Mutations in a minibinder designed against a bacterial GxxExxY protein

The target is a bacterial GxxExxY protein.

Target sequence: MCNNEDHDLSWRVIGLAIEVHRQLGPGLLERVYEECLCYELQQAGIPFLRQSRLPLRYKATELNCGFLIDLVIDNSLIVEIKSVDQILPVHEAQLLTHLRLSRIPLGLLMNFNTAVLKDGIRRRRV

Starting binder: MSKFEKMLEIAEELVKRAKTIAEEKGLSEDEIKELAKKFLKILKGLLEFQGLSPEEKKKVIDAYNKMIEELKKELQ

The two are predicted to dock like this:
């Protein structure tokens, strides 16, 4: 049974993202949406880490060029931010890889380049 | 990219967004002023979040305001 706090967190974060999208609309660089969402997370008192690096091990060597996660929120939710014409399978595959490697079970892929943000959100669980 | 350079880029993006909205909706000069005030408020909030010096924050705000004035002239 999922923790009630994990469900509440994901909805709180989506609500903040919807507010960012309402204020700005589509068509901006990805960084603008990331900065605004991080601002909203801070104002809401929700802890997060930006641009978290996941180490990549190849054979017995840990490579410094591992994966980079846009946002890890409260150590329990990954958010990947996009501003693209459409979400592609590679974007969803990347999110799943980040979830597996980080051992964080829930992720949101958010494409802000949409008329309605909810249509640009994909949820994945591992 | 430095925090200062990132904030300049965001300011530029907000002005581009204002231009797009103004052109698509045929905004009046007063409506453009109100949109620019809205985006300036957002920019100021982000600037406080970044931990930039007062001097750096002023430079970003001045650049934004200059670009908005240029936008208003371009659309008139």

All structures and binding outcomes here are computed predictions, and none has been checked by experiment.

The first step combines Leu14Ile and Phe49His. Leu14, in the binder's first helix, grazes target Leu24, while Phe49, in the second, rests against target Cys38, Tyr39 and Gln42. The pair is predicted to weaken binding greatly, leaving no reliable bound structure. A smaller, more polar ring may cover that patch poorly, but either mutation could be responsible.

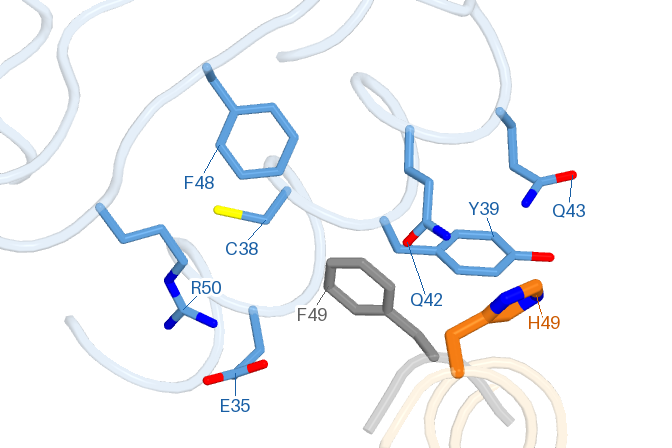
Phe49His near target Cys38, Tyr39 and Gln42, with the old side chain gray, the new one orange and target residues blue. Each close-up shows one of several predicted models, with close polar atoms joined by dashes; the description keeps to bonds found in a majority of the models.

The next step pairs Leu14Ile with Arg17Tyr. Binder Arg17, also in the first helix, hydrogen-bonds to the backbone of target Leu24 and lies against target Leu28. Predicted affinity is far lower, and the binder cannot be placed with confidence. Tyrosine probably cannot reproduce arginine's backbone bond, although Leu14Ile is again a possible cause.

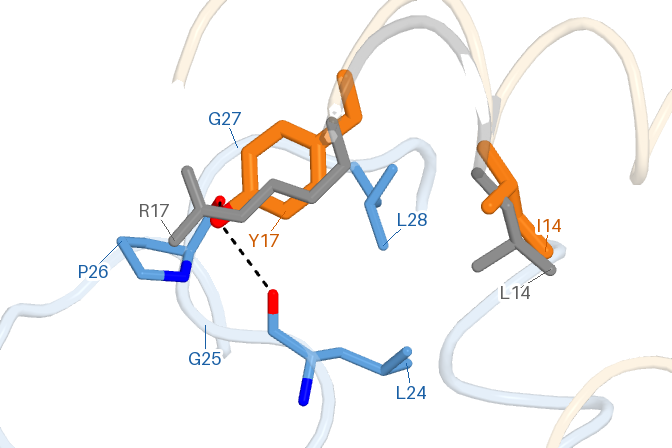
Arg17Tyr and Leu14Ile beside target residues Leu24 to Leu28.

Phe39Tyr adds a hydroxyl to a ring in the binder's second helix that only brushes target Gln23. Predicted binding is essentially unchanged, and the starting design remains the incumbent, the best so far. Tyrosine makes the same marginal contact, suggesting that the hydroxyl finds no useful partner. Elsewhere, binder Lys6 no longer brings its positive charge close to target Arg31, with no evident benefit.

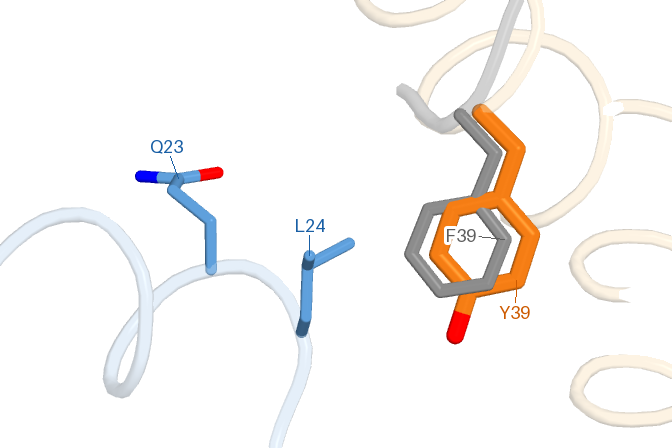
Phe39Tyr with target Gln23 and Leu24.

Glu13Leu and Leu46Ile follow together. Binder Glu13 hydrogen-bonds to the backbone of target Leu29 and packs against Leu29 and Val32, while binder Leu46 meets the target helix at Glu35, Cys36 and Tyr39. The result is a large predicted loss, with no dependable model of the complex. Leucine's side chain cannot form the hydrogen bond, and isoleucine branches nearer the backbone, so both sites may suffer.

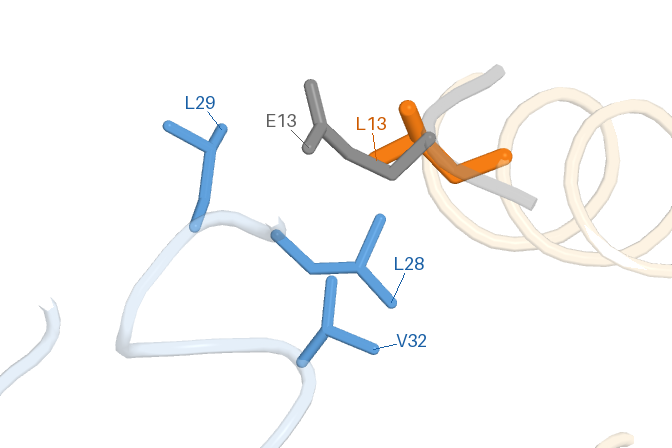
Glu13Leu with target Leu28, Leu29 and Val32.

Lys6Phe and Lys38Glu replace two binder lysines. Lys6, in the first helix, lies against the like-charged target Arg31, and Lys38, in the second, hydrogen-bonds to target Gln23, including its backbone. The variant comes out far behind in the prediction, and its placement is uncertain. Glutamate cannot donate hydrogen bonds as lysine does, which may matter, though the bulky phenylalanine could also be at fault.

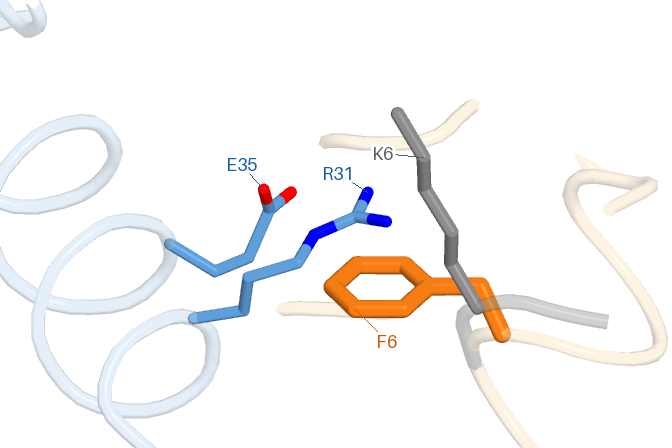
Lys6Phe with target Arg31 and Glu35.

Phe49Met alone exchanges the binder ring lying on target Cys38, Tyr39 and Gln42 for a flexible, unbranched chain. It is predicted to strengthen binding, and the variant becomes the incumbent. Methionine touches the same residues, while binder Lys38 loses its packing against target Gln23. The contacts do not explain the gain, but methionine may conform to the surface more easily than a rigid ring.

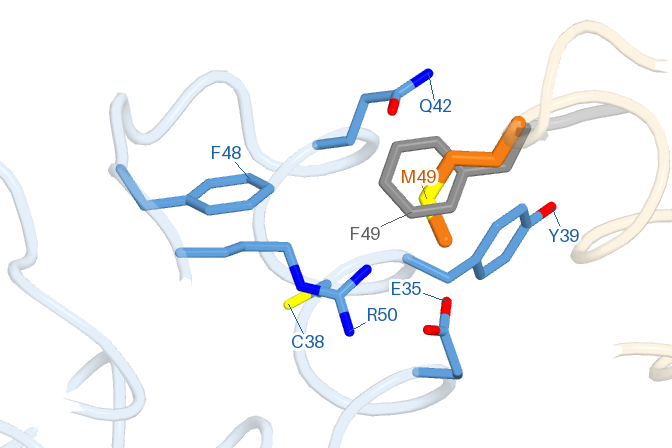
Phe49Met with target Glu35, Cys38, Tyr39, Gln42, Phe48 and Arg50.

The following step applies Glu9Arg and Met49Leu. Glu9, in the binder's first helix, forms a salt bridge with target Arg31 and leans on target Leu29, while Met49 covers the patch just described. Predicted affinity falls steeply, and no trustworthy complex emerges. Replacing a salt bridge with facing positive charges is a likely cause, so the step says little about leucine at position 49.

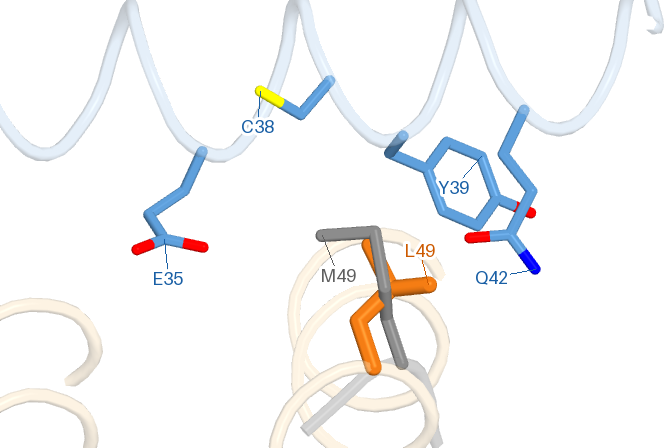
Met49Leu with target Glu35, Cys38, Tyr39 and Gln42.

Glu13Tyr and Leu46His put rings in place of the binder residues that meet, respectively, the target's Leu29 backbone and its helix around Cys36. This is a large predicted loss, with the binding arrangement unresolved. Tyrosine may be too bulky to preserve the backbone bond, and histidine too polar to pack as leucine does, but their effects cannot be separated.

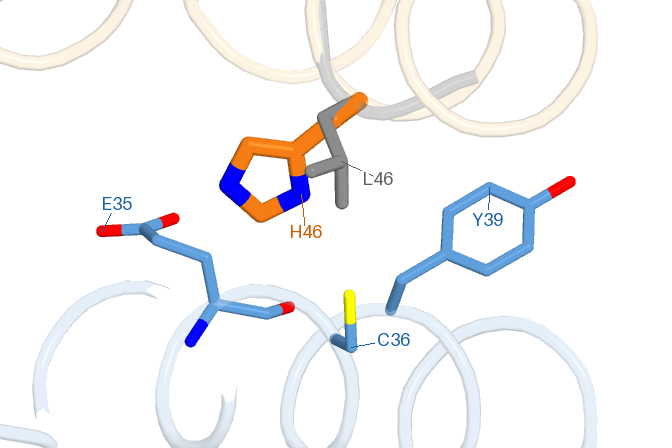
Leu46His, laid onto the incumbent's pose, with target Glu35, Cys36 and Tyr39.

Ile42Val removes one carbon from a residue in the binder's second helix that lightly touches target Gln23, Leu24 and Cys36. The variant comes out far behind in the prediction. Valine retains only a faint contact with Cys36. Such light contacts hardly account for so large an effect, but isoleucine may fill space between the proteins or support the binder's own packing.

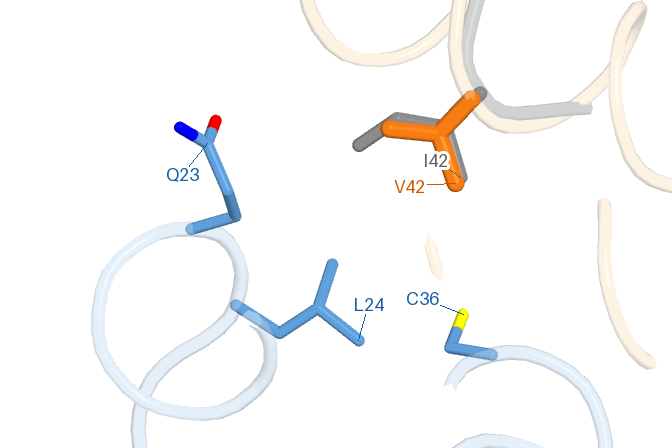
Ile42Val with target Gln23, Leu24 and Cys36.

Glu13Gln is next combined with Gln50His. Binder Glu13 holds the backbone of target Leu29, and Gln50, in the loop after the binder's second helix, hydrogen-bonds to target Glu35. Predicted affinity is higher, and both mutations join Met49 in the incumbent. Gln13 keeps the backbone bond and the packing on target Leu29 and Val32, while His50 both bonds to Glu35 and packs against it. The gain could come from that added packing or from a neutral amide suiting nonpolar neighbours better than a charge does.

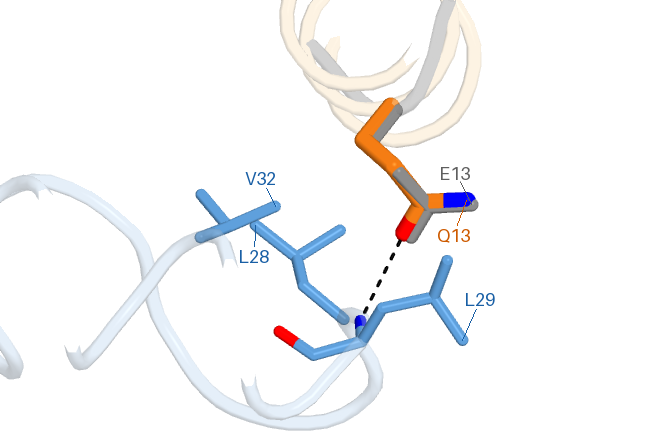
Glu13Gln with target Leu28, Leu29 and Val32.

Arg17Tyr and Phe39Tyr are then tried together. Binder Arg17 bonds to the backbone of target Leu24 and now lies along Gly25 as well as Leu28, while binder Phe39 skims target Gln23. The pair is predicted to weaken binding sharply and yields no credible docked structure. Since Phe39Tyr alone was neutral in the starting design, losing the arginine is the likelier cause.

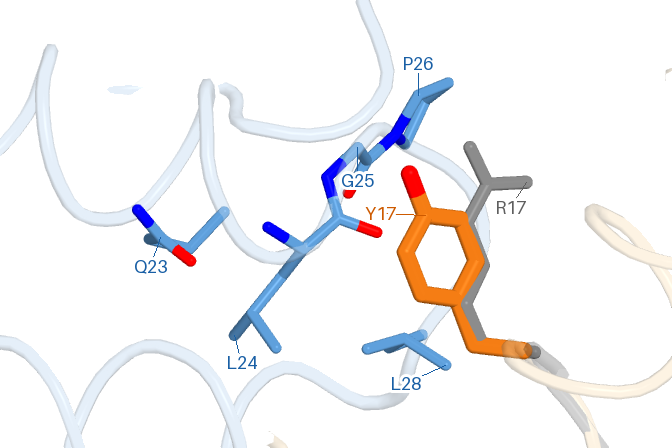
Arg17Tyr with target Gln23, Leu24, Gly25, Pro26 and Leu28.

Gln13Asn shortens the binder side chain that reaches the backbone of target Leu29, and the accompanying Ile42Gln makes the light contact with target Gln23, Leu24 and Cys36 polar. A large predicted loss follows, without a reliable structure to inspect. Asparagine may fall short of the backbone, and glutamine may be a poor substitute for isoleucine's nonpolar bulk.

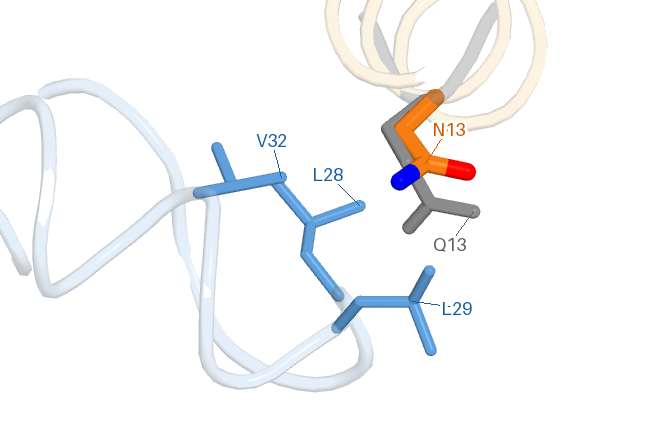
Gln13Asn, laid onto the incumbent's pose, with target Leu28, Leu29 and Val32.

Leu46Ile by itself changes only the branching of the binder residue set against target Glu35, Cys36 and Tyr39. Predicted affinity is lower. Isoleucine keeps Glu35 but loses Cys36 and Tyr39, and new packing of binder Ile10 on target Arg31 and Val32 does not compensate. Leucine's more distant fork apparently reaches further across the target helix, so shape seems to matter here as well as hydrophobicity.

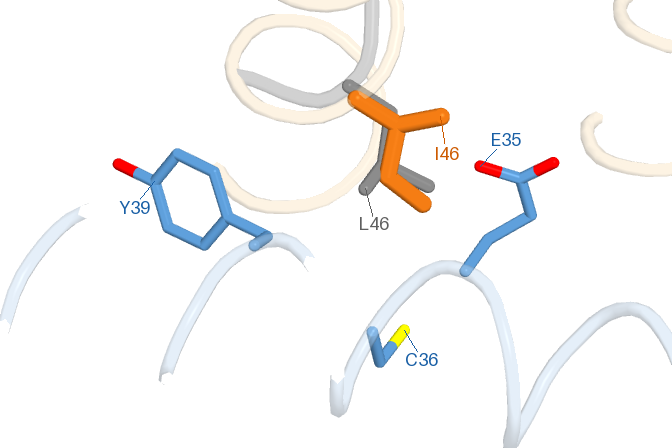
Leu46Ile with target Glu35, Cys36 and Tyr39.

Leu14Gln and Ile42Val alter two binder residues that both graze target Leu24, with Ile42 also near target Gln23 and Cys36. The variant falls far behind the incumbent in the prediction and has no well-supported position on the target. Ile42Val alone caused a large predicted loss earlier and may suffice here, leaving the effect of Gln14 unknown.

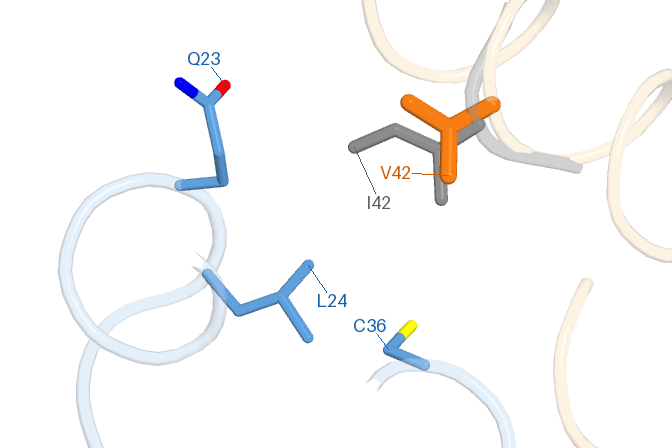
Ile42Val, laid onto the incumbent's pose, with target Gln23, Leu24 and Cys36.

Lys6Thr and Lys38Arg return to the two binder lysines. In the incumbent, Lys6 rests on target Arg31, and Lys38 now makes only slight contact with target Gln23. The pair brings a predicted gain and is carried forward. Thr6 keeps the packing without a positive charge, and Arg38 restores hydrogen bonds to Gln23, including its backbone. Reduced repulsion and arginine's richer set of donors are both plausible reasons, and neither is isolated.

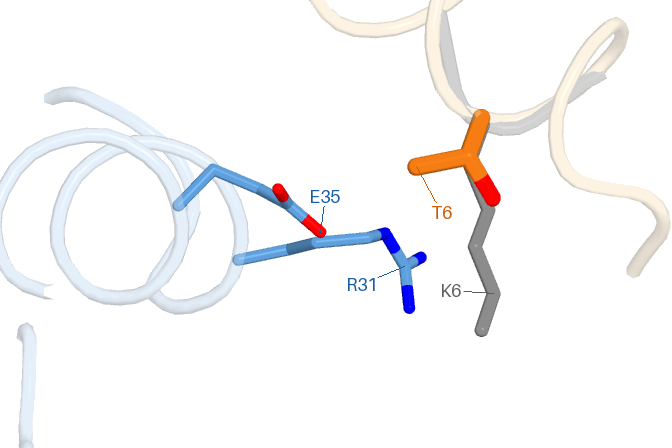
Lys6Thr with target Arg31 and Glu35.

Lys66Glu and Met67Gly change the binder's third helix, where neither residue makes lasting contact with the target. Predicted binding stays about level, and the incumbent is retained. The new residues also lack steady contacts, which probably explains why even a charge reversal and a glycine make so little difference.

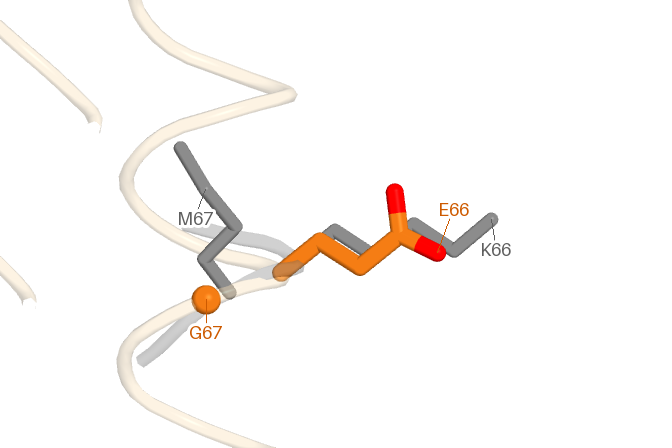
Lys66Glu and Met67Gly, with no target residue close enough to be drawn.

The best design overall carries Lys6Thr, Glu13Gln, Lys38Arg, Phe49Met and Gln50His. Its interface is modelled with confidence, and its predicted binding is far stronger than that of the starting design.

Final binder: MSKFETMLEIAEQLVKRAKTIAEEKGLSEDEIKELAKRFLKILKGLLEMHGLSPEEKKKVIDAYNKMIEELKKELQ

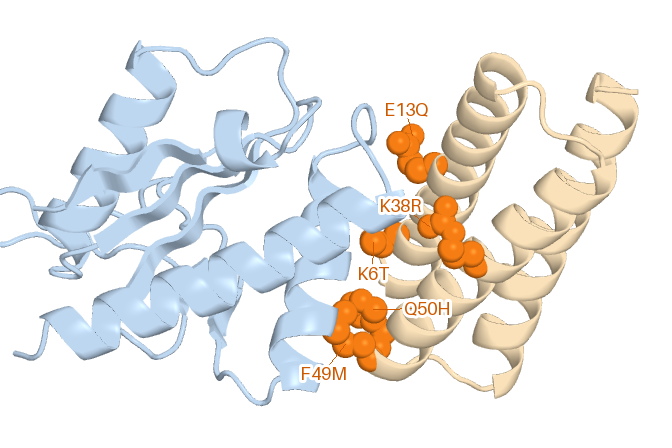
The final complex, with the target pale blue, the binder pale orange and the side chains that differ from the start as orange spheres.

Against this target, the predictions favor long polar side chains that reach its backbone: binder Gln13 to target Leu29, Arg17 to Leu24 and Arg38 to Gln23. Beside target Arg31, they favor the salt bridge from binder Glu9 and a small neutral residue such as Thr6. Along the target helix, they favor close nonpolar packing, with binder Ile10 on Glu35, Leu46 across Glu35, Cys36 and Tyr39, and flexible Met49 on Cys38, Tyr39 and Gln42. Binder His50 adds a hydrogen bond to target Glu35, and binder Ile42 appears important despite its light contacts.

The binder changes most clearly disfavored in the predictions are valine at 42 and isoleucine at 46, each tested alone. Evidence from paired mutations, which is less certain, also argues against tyrosine at 17, positive charge at 9, negative charge at 38, and a shorter, nonpolar or aromatic residue at 13. Tyrosine at 39 and the changes tried at 66 and 67 offer no predicted advantage.